Side-chain swaps in an antibody Fv directed at an AlpA family phage regulatory protein

An arginine in a loop of the target, next to a glutamate, was the most distinctive residue of the site, and both chains of the starting antibody Fv met it. The target was the AlpA family phage regulatory protein of Pseudohongiella sp. All structures and binding effects described here were computed, and none was measured.

Target sequence: MNQSTPIHLLRMPDVTKRMGVSKATIYNMINEGTFPPPVKLGERTSVFPEHEVAKLQTAIIAGASNEEVKQIVISIQETRKFGH

Starting Fv: VH: EVKLEESGGGLVQPGGSMKLSCVASGITFSNYSFSWVRQSPEKGLEWVAEIKSKSYNYATHYAASVKGRFTISRDDSKSSVYLQMNNLRPEDTGIYYCTTYNEDKDEIDYWGQGTSLTVSS VL: DIVLTQSPASLAVSLGQRATISCRASESLSLFDVQLLNWFQQRPGQPPKLLIYAGSYLASGVPARFSGSGSGTDFSLNIHPMEEDDTAMYFCQQVLSLPLTFGGGTKLEIK

Predicted starting complex, target first:
Amino acid sequence: MNQSTPIHLLRMPDVTKRMGVSKATIYNMINEGTFPPPVKLGERTSVFPEHEVAKLQTAIIAGASNEEVKQIVISIQETRKFGH
Amino acid sequence: EVKLEESGGGLVQPGGSMKLSCVASGITFSNYSFSWVRQSPEKGLEWVAEIKSKSYNYATHYAASVKGRFTISRDDSKSSVYLQMNNLRPEDTGIYYCTTYNEDKDEIDYWGQGTSLTVSS
Amino acid sequence: DIVLTQSPASLAVSLGQRATISCRASESLSLFDVQLLNWFQQRPGQPPKLLIYAGSYLASGVPARFSGSGSGTDFSLNIHPMEEDDTAMYFCQQVLSLPLTFGGGTKLEIK
């Protein structure tokens, strides 16, 4: 049942729908370190890995504090560097 | 509310020089990368050069057809982008657009109204 | 350089009908199932304006009668219903690699 999950890449409209907030809010969260920054594909395209968005949603639903969310974002970015 | 305003175009002889300017407003200039794109009836839309934002150390890239003759630059304190064009050729004739994008936002793409360059004897 | 070939070069469509414009790339524009292809509209006397990004996503303020589809090397822009203000040139653009390249354009007119 748990085969490797395909990596889905979201665009900003998908992210705003998932998070239930405006894109301005997502950009503010990125600037504050409470949402992971996008990944660039090619020269001009920005995407968000779906599993990272889901991880943040799960933590927020579980009652994570603002500081805990910042630590999760740091962990996500470290995972990007090391292939986790 | 974003505005890009190009200036500096005109008529010039082959071998001549011209400097284009682009003034940006309505954005946090240092967060944006800029490009010049030109348009002619013969070649359509052609990407010419780009200069990256401060976060990308102002890196520059050029189309092969202009490399060595054109220099893109920016002055963040004046919210301005420039294109110095030397050794101009008739095939450089066209409308030159200043364009901008934010490295973190792929749906945002702003264009100025363009400035006309004619390279003719 | 990635070559983008648009067809048709010119198209006339009656008000209320469907216009379809094609763009074919010389190599795949797909990276991780994301399409690195944009569409621009250029009305007479105006600069190009972004309509569609990432193959199928509408830019801000673009009405839903515009839609983009396709993947890999074959892409389409659809306009339905056709309205008078849609008389323009339409361009595809690849953003996979430098130099960024554009299609040759399609002139769309009211029949």
């Amino acid at each position: 049942m748990n085969q490797s999950t395909p990596i889905h890449l979201l665009r900003m409209p998908d992210v705003t729908k998932r998070m239930g907030v405006s894109k301005a809010t997502i950009y503010n969260m990125i600037n504050e370190g409470t949402f992971p920054p996008p990944v660039k594909l090619g020269e001009r395209t920005s995407v968000f890995p779906e599993h990272e968005v889901a991880k943040l949603q799960t933590a927020i639903i579980a009652g994570a504090s603002n500081e805990e969310v910042k630590q999760i974002v740091i962990s996500i970015q470290e995972t990007r560097k090391f292939g986790h | 509310e974003v505005k890009l305003e190009e200036s500096g175009g005109g008529l010039v002889q082959p071998g001549g020089s011209m400097k284009l300017s682009c003034v940006a407003s309505g954005i946090t200039f240092s967060n944006y990368s800029f490009s010049w794109v030109r348009q002619s009836p013969e070649k359509g839309l052609e990407w010419v050069a780009e200069i990256k934002s401060k976060s990308y150390n102002y890196a520059t890239h050029y189309a092969a057809s202009v490399k060595g003759r054109f220099t893109i630059s920016r002055d963040d304190s004046k919210s301005s982008v420039y294109l110095q064009m030397n050794n101009l050729r008739p095939e450089d004739t066209g409308i030159y657009y200043c364009t901008t994008y934010n490295e973190d936002k792929d749906e945002i793409d702003y264009w100025g109204q363009g400035t006309s360059l004619t390279v003719s004897s | 350089d990635i070559v983008l070939t648009q067809s048709p070069a010119s198209l006339a469509v009656s008000l209320g009908q469907r216009a379809t414009i094609s763009c074919r790339a010389s190599e795949s524009l797909s990276l991780f199932d994301v399409q690195l292809l944009n569409w621009f509209q250029q009305r007479p006397g105006q600069p190009p304006k972004l309509l569609i990004y990432a193959g199928s996503y509408l830019a801000s303020g673009v009405p839903a009668r515009f839609s983009g589809s396709g993947s890999g090397t074959d892409f389409s822009l659809n306009i339905h219903p056709m309205e008078e203000d849609d008389t323009a040139m339409y361009f595809c653009q690849q953003v996979l690699s430098l130099p960024l390249t554009f299609g040759g354009g399609t002139k769309l007119e009211i029949k």

Numbering is sequential along each chain and follows no antibody scheme. Binder residues are marked VH or VL, and unmarked residues, such as that arginine, Arg44, belong to the target. Each round was built on and compared with the parent, the best design up to that point.

Round 1 combined VH p.Tyr101Phe in CDR-H3, where the tyrosine lay against Arg44, with VL p.Tyr53Glu, at a framework position that grazed Arg11 and Pro13. Were the binder to take on both, the predicted result would be a large improvement in binding, and they were carried forward. The phenylalanine stayed on Arg44, while VL Glu53 and VH Asp106 formed salt bridges with Arg11. Pairing that arginine with acids plausibly helped, although neither swap was tested alone.

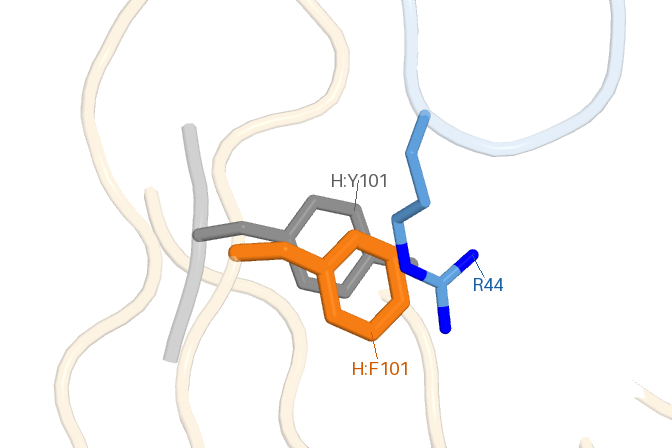
VH p.Tyr101Phe beside Arg44, with the old side chain in gray, the new one in orange and the target in blue. Only one of the repeated predictions is pictured each time, with dashes for its possible hydrogen bonds; a bond that most other predictions lack is treated as absent in the text.

Round 2 made VL p.Leu98Trp and VL p.Leu100Lys in CDR-L3, where both leucines rested on Glu43 and the second also on Arg44. Against the target, this form was predicted to perform far worse than the parent. The tryptophan made a backbone hydrogen bond to Glu43, and the lysine touched only Glu43. Arg44 lost VH Glu50 and VH Phe101 and paired with VH Asp109, suggesting that a nearby positive charge had unsettled it.

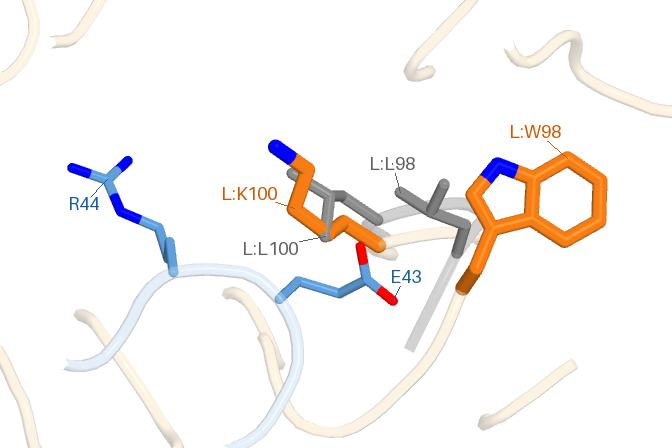
VL p.Leu100Lys and VL p.Leu98Trp with target Glu43 and Arg44.

Round 3 introduced VL p.Leu36Phe, at a CDR-L1 contact with Leu41 and Thr45, and VL p.Leu96Phe, at the fringe of Gly42 and Glu43. With these swaps, the binder was expected to grip the target far worse. The complex could not be modelled reliably, so no contacts were available to explain the loss.

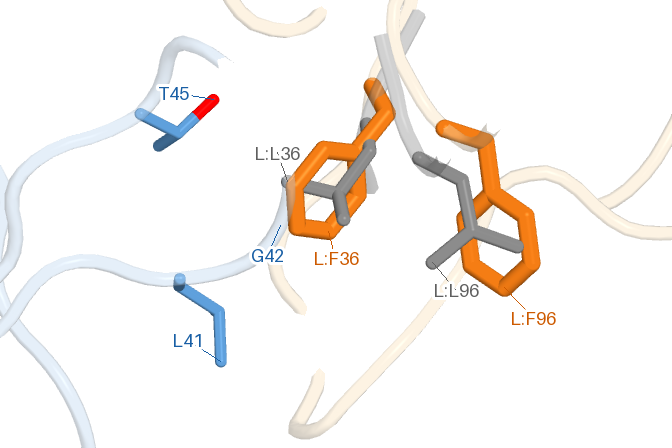
VL p.Leu36Phe and VL p.Leu96Phe with target Leu41, Gly42 and Thr45.

Round 4 paired VH p.Lys105Tyr, at a CDR-H3 contact with Tyr27, with the reversion VL p.Glu53Tyr, at the salt bridge to Arg11. Were the binder to adopt them, the computed result would be a large loss of binding. VH Tyr105 still lay on Tyr27, but VL Tyr53 only brushed Arg11, and VH Asp106 lost its contacts with Met12, Lys23 and Tyr27. The missing salt bridge was a likely cause, consistent with round 1.

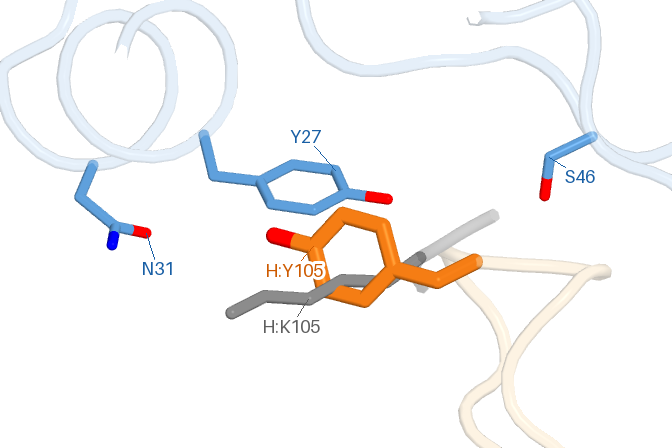
VH p.Lys105Tyr with target Tyr27, Asn31 and Ser46.

Round 5 made VL p.Leu31Lys, VL p.Phe32Tyr and VL p.Ser97Lys. In CDR-L1, the leucine had touched Leu41 and the phenylalanine Ile7, Leu9 and Leu41, while the CDR-L3 serine scarcely reached Glu43. This form was predicted to perform better than the parent and replaced it. The new side chains kept the same partners. Elsewhere, VH Lys52 moved away from the like-charged Lys40 and VH Glu103 gained a backbone hydrogen bond to it, though VL Asp33 lost its bonds to His8 and Leu9. The benefit may therefore have been indirect.

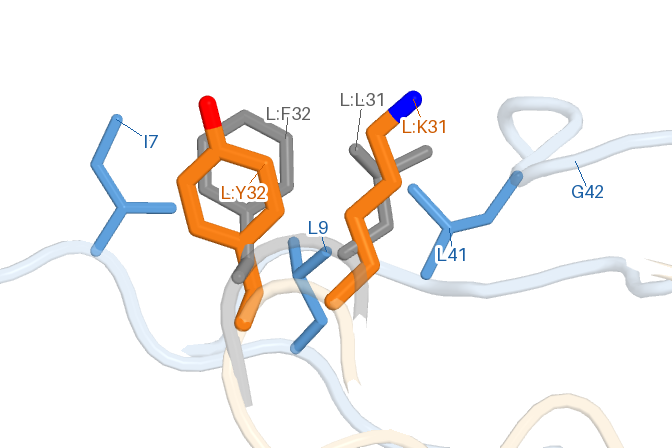
VL p.Phe32Tyr and VL p.Leu31Lys with target Ile7, Leu9, Leu41 and Gly42.

Round 6 joined VH p.Lys105Tyr, again facing Tyr27, to VL p.Leu98Ala, at a contact with Glu43. With this pair, the binder was modelled as gripping the target worse. The tyrosine added a hydrogen bond to Asn31, whereas the alanine hardly reached Glu43. Lost packing there may have outweighed the added bonding.

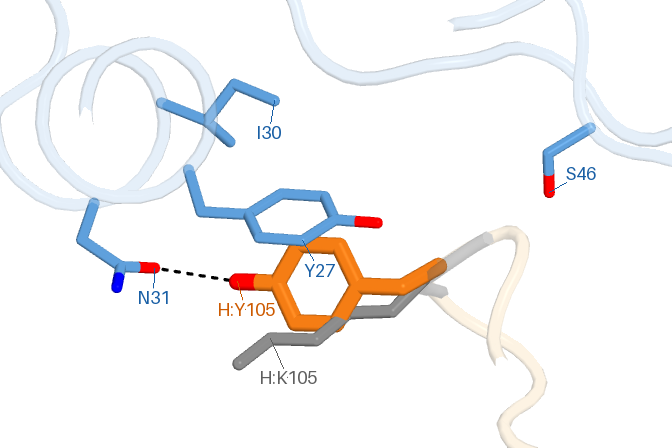
VH p.Lys105Tyr with target Tyr27, Ile30, Asn31 and Ser46.

Round 7 tested VH p.Phe101Trp, against Arg44, and VH p.Glu103Asp, where the glutamate held Lys40 by a salt bridge and a backbone hydrogen bond. Were the binder to take on these swaps, the predicted result would be essentially no change in binding, so the parent was retained. The tryptophan stayed on Arg44 and the aspartate kept the salt bridge, though not the backbone bond. Preserving the ring and the charge was apparently sufficient.

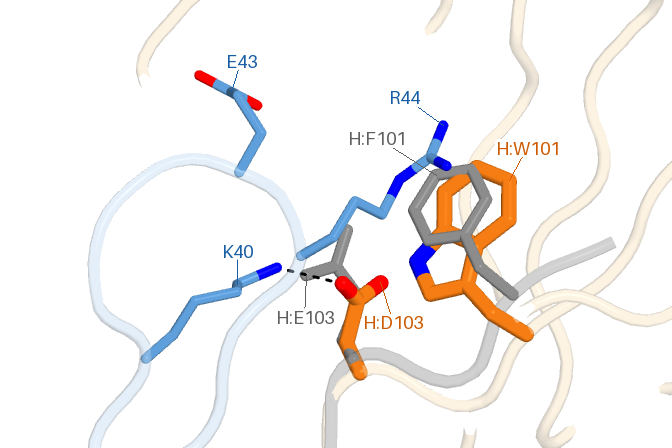
VH p.Glu103Asp and VH p.Phe101Trp with target Lys40, Glu43 and Arg44.

Round 8 combined VL p.Leu36Val, facing Leu41 and Thr45, with VL p.Val95Thr and VL p.Leu100Phe, both at Glu43 and Arg44. It also made VL p.Tyr57Phe in CDR-L2, where the tyrosine covered Arg11 and Pro13 and hydrogen-bonded to Asp14. Against the target, this form was computed to perform far worse than the parent. VL Thr95 and VL Phe100 kept the existing contacts, but VL Val36 barely reached Leu41 and VL Phe57 had no lasting partner. The shorter side chain and the missing hydroxyl were plausible causes, although the binder also shifted on the target.

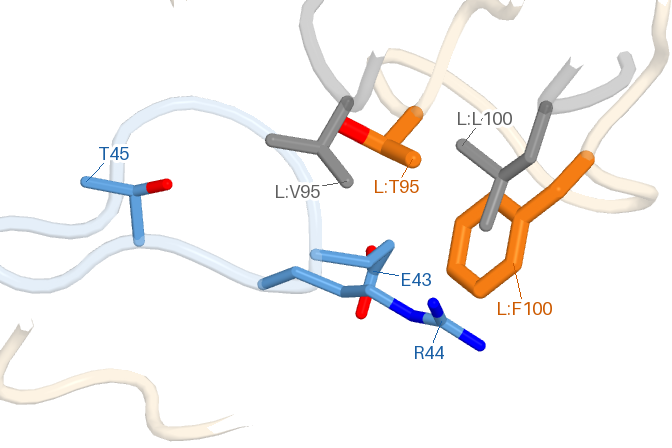
VL p.Val95Thr and VL p.Leu100Phe with target Glu43, Arg44 and Thr45.

Round 9 altered CDR-H3 with VH p.Glu103Asp, VH p.Lys105Arg, VH p.Ile108Asp and VH p.Asp109Glu. The first two positions had engaged Lys40 and Tyr27 respectively, and the others had no stable contact. With these swaps, the binder was predicted to grip the target better, and it became the parent. VH Glu109 formed a salt bridge with Arg44, taking over from VH Glu50, and VH Arg105 remained on Tyr27. VH Asp103 largely released Lys40, while VH Asp106 left Arg11 for Lys40, Arg44 and Thr45. VH Asp108 made no lasting contact. The longer reach of VH Glu109 may have helped, but could not be separated from this rearrangement.

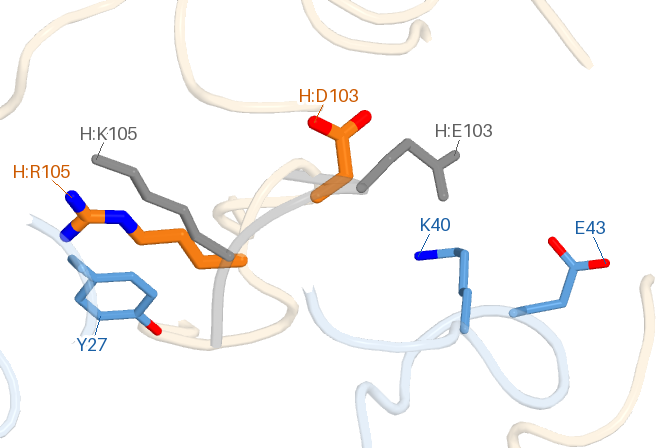
VH p.Glu103Asp and VH p.Lys105Arg with target Tyr27, Lys40 and Glu43.

Round 10 made VL p.Val34Tyr and VL p.Leu36Phe, at positions that together covered Leu9, Leu41, Thr45 and Val47, along with VL p.Ala54Glu at Arg11 and VL p.Leu98Val at Glu43. Were the binder to accept them all, the expected result would be a large loss of binding. Both rings found contacts, VL Glu54 paired with Arg11 and VL Val98 stayed on Glu43. However, VL Lys31 left Leu41, and the hydrogen bonds from VL Asp33 to His8 and VH Glu107 to Tyr27 disappeared. Extra bulk over the hydrophobic patch may have displaced these interactions.

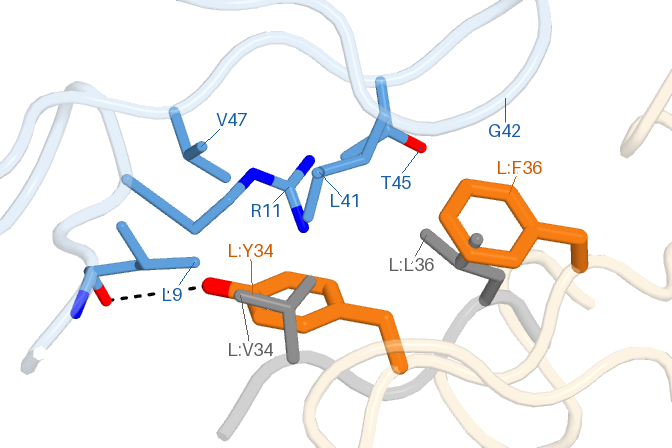
VL p.Val34Tyr and VL p.Leu36Phe with target Leu9, Arg11, Leu41, Gly42, Thr45 and Val47.

Round 11 introduced VH p.Glu107Tyr, where the glutamate paired with Lys23 and hydrogen-bonded to Tyr27, and VL p.Leu98Lys, against Glu43. This form was predicted to perform worse than the parent. The lysine gained a salt bridge with Glu43, but the tyrosine left Lys23 and Tyr27, and VH Asp106 lost Lys40, Arg44 and Thr45. The new charge pair apparently could not make up for the disturbed CDR-H3.

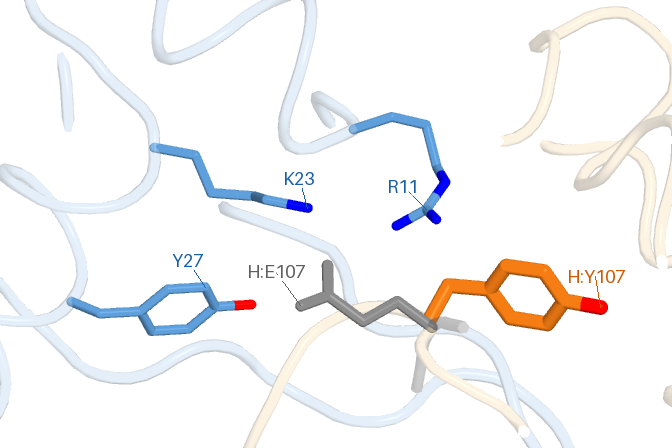
VH p.Glu107Tyr with target Arg11, Lys23 and Tyr27.

Round 12 changed two marginal contacts, with VH p.Ser35Arg in CDR-H1 near Arg44 and VL p.Leu96Asp near Gly42 and Glu43. With both, the binder was computed to grip the target worse. The arginine hydrogen-bonded to the Glu43 backbone and the aspartate stayed peripheral, while VL Leu100 lost Arg44 and VH Glu107 lost its bridge to Lys23. Each swap put a charge near a like charge on the target, which may have been unfavorable.

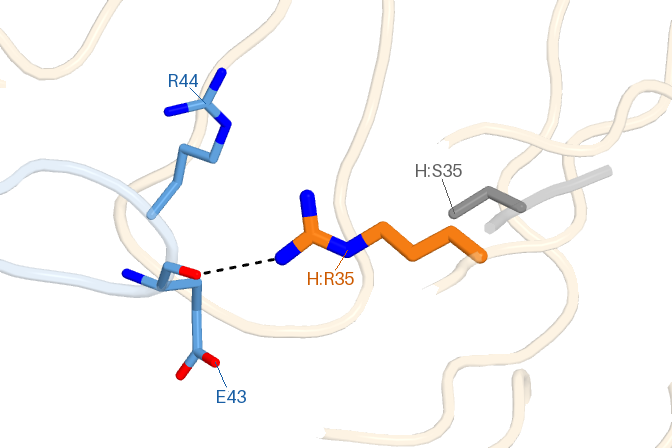
VH p.Ser35Arg with target Glu43 and Arg44.

Round 13 combined VH p.Glu107Arg, facing Lys23 and Tyr27, VL p.Tyr32Phe, on Ile7 and Leu9, and VL p.Leu36Val, on Leu41 and Thr45. Were the binder to take these on, the predicted result would be a large loss of binding. The arginine abandoned Lys23 and Tyr27, the phenylalanine traded Ile7 for Leu41, and the valine retained only Thr45. Charge reversal and reduced packing probably both contributed, echoing the contacts lost in rounds 11 and 8.

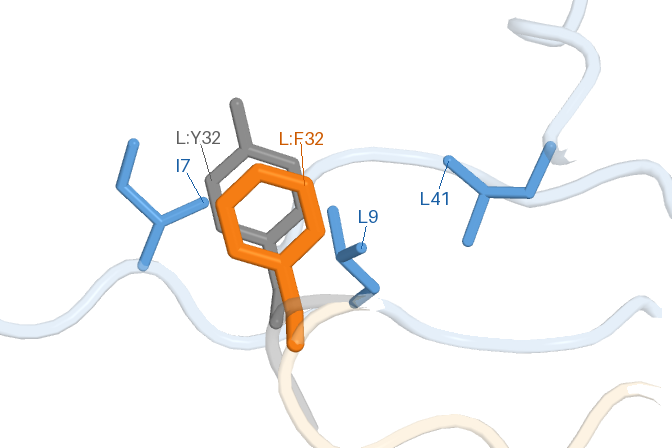
VL p.Tyr32Phe with target Ile7, Leu9 and Leu41.

Round 14 made VH p.Arg105Phe at Tyr27, VL p.Tyr57Asp at Arg11 and Asp14, VL p.Val95Asn at Glu43 and Arg44, and VL p.Leu96His at the edge of Gly42 and Glu43. Against the target, this form was modelled as performing far worse than the parent. The phenylalanine added Ile30, the asparagine bonded to Thr45, and the histidine remained marginal. VL Asp57 paired with Arg11 but lost Asp14, and VL Asp33 released His8. Those losses may have mattered, but the contacts did not readily explain so large a decline.

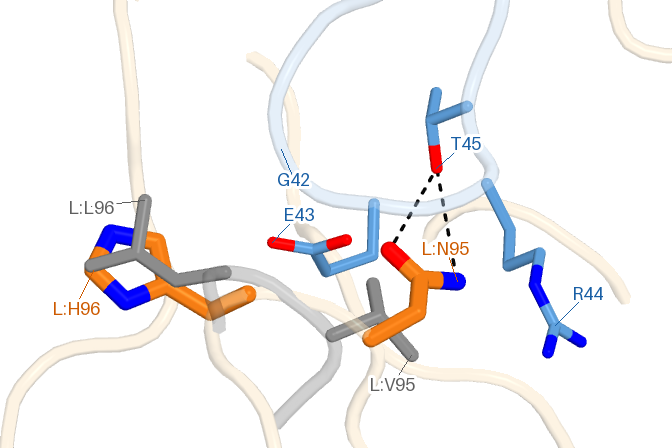
VL p.Val95Asn and VL p.Leu96His with target Gly42, Glu43, Arg44 and Thr45.

Round 15 paired VH p.Tyr56Glu, at a CDR-H2 position that skimmed Lys40, with VL p.Asp33Leu, where the aspartate hydrogen-bonded to His8 and the Leu9 backbone. With these swaps, the binder was expected to grip the target worse. Neither new residue held a stable contact. A leucine side chain cannot form hydrogen bonds, which offered the simplest explanation.

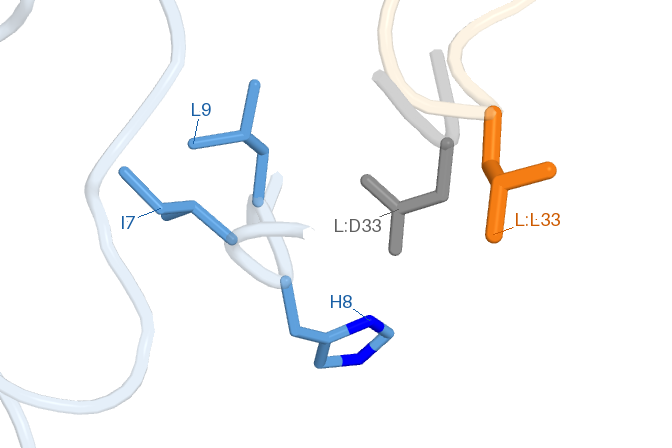
VL p.Asp33Leu with target Ile7, His8 and Leu9.

Round 16 tested VH p.Glu109Asp, at the salt bridge with Arg44, and VL p.Tyr57His, at Arg11 and Asp14. Were the binder to adopt both, the computed result would be a loss of binding. The aspartate disengaged, Arg44 returned to VH Glu50, and the histidine kept Arg11 but not Asp14. Both replacements were probably too short to preserve the original polar contacts.

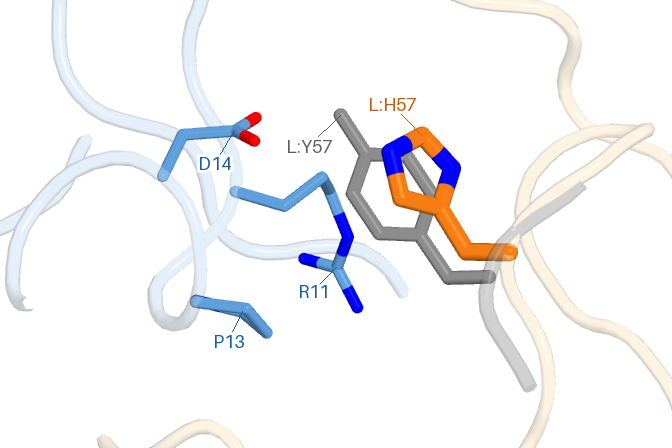
VL p.Tyr57His with target Arg11, Pro13 and Asp14.

Round 17 introduced VH p.Ser35Leu near Arg44, VH p.Arg105Asn on Tyr27, VL p.Val95Leu at Glu43 and Arg44, and VL p.Leu98Phe on Glu43. This form was predicted to perform worse than the parent. Every changed position kept its partners, and the asparagine added hydrogen bonds to Tyr27 and Ser46, so the contacts did not account for the result.

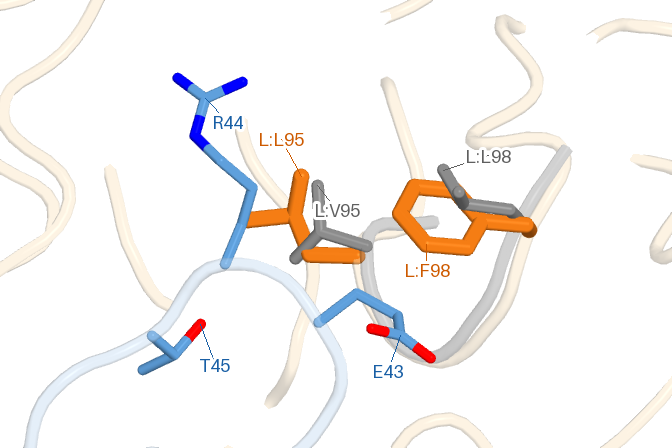
VL p.Val95Leu and VL p.Leu98Phe with target Glu43, Arg44 and Thr45.

The best design overall came from round 9 and carried the swaps of rounds 1, 5 and 9. It was predicted to bind far better than the starting Fv, and its interface was modelled with confidence.

Final Fv: VH: EVKLEESGGGLVQPGGSMKLSCVASGITFSNYSFSWVRQSPEKGLEWVAEIKSKSYNYATHYAASVKGRFTISRDDSKSSVYLQMNNLRPEDTGIYYCTTFNDDRDEDEYWGQGTSLTVSS VL: DIVLTQSPASLAVSLGQRATISCRASESLSKYDVQLLNWFQQRPGQPPKLLIEAGSYLASGVPARFSGSGSGTDFSLNIHPMEEDDTAMYFCQQVLKLPLTFGGGTKLEIK

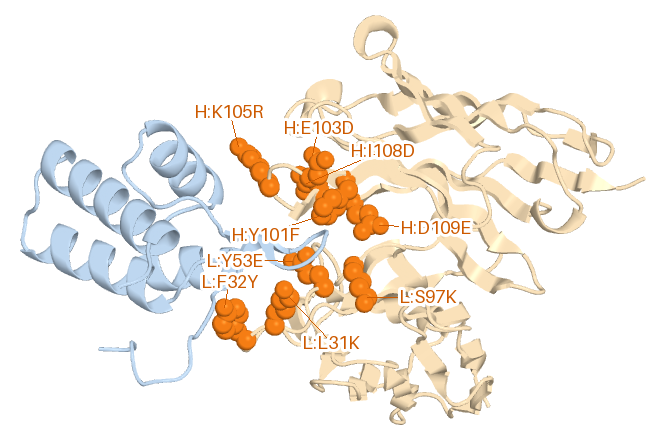
The whole final complex, with the target in pale blue, the binder in pale orange and side chains that differ from the start as orange spheres.

Taken together, the predictions favored acidic side chains that could reach the target's basic residues: VL Glu53 for Arg11, VH Asp106 for Lys40, VH Glu107 for Lys23 and VH Glu109 for Arg44. Around Glu43 and Arg44 they also favored nonpolar packing, from an aromatic ring at VH position 101 and from VL Val95, VL Leu98 and VL Leu100. The patch around Leu9, Leu41 and Val47 was best served by the moderate aliphatic side chains of VL Val34 and VL Leu36, flanked by hydrogen bonds from VL Asp33 to His8 and Leu9 and from VL Tyr57 to Asp14.

Because swaps always came in groups, these preferences remained inferences, and an added salt bridge or hydrogen bond was no guarantee of a predicted gain. The predictions argued against enlarging or shortening VL Leu36, replacing VL Tyr57, removing the acid from VL Asp33, VL Glu53 or VH Glu107, and placing positive charge beside Arg44.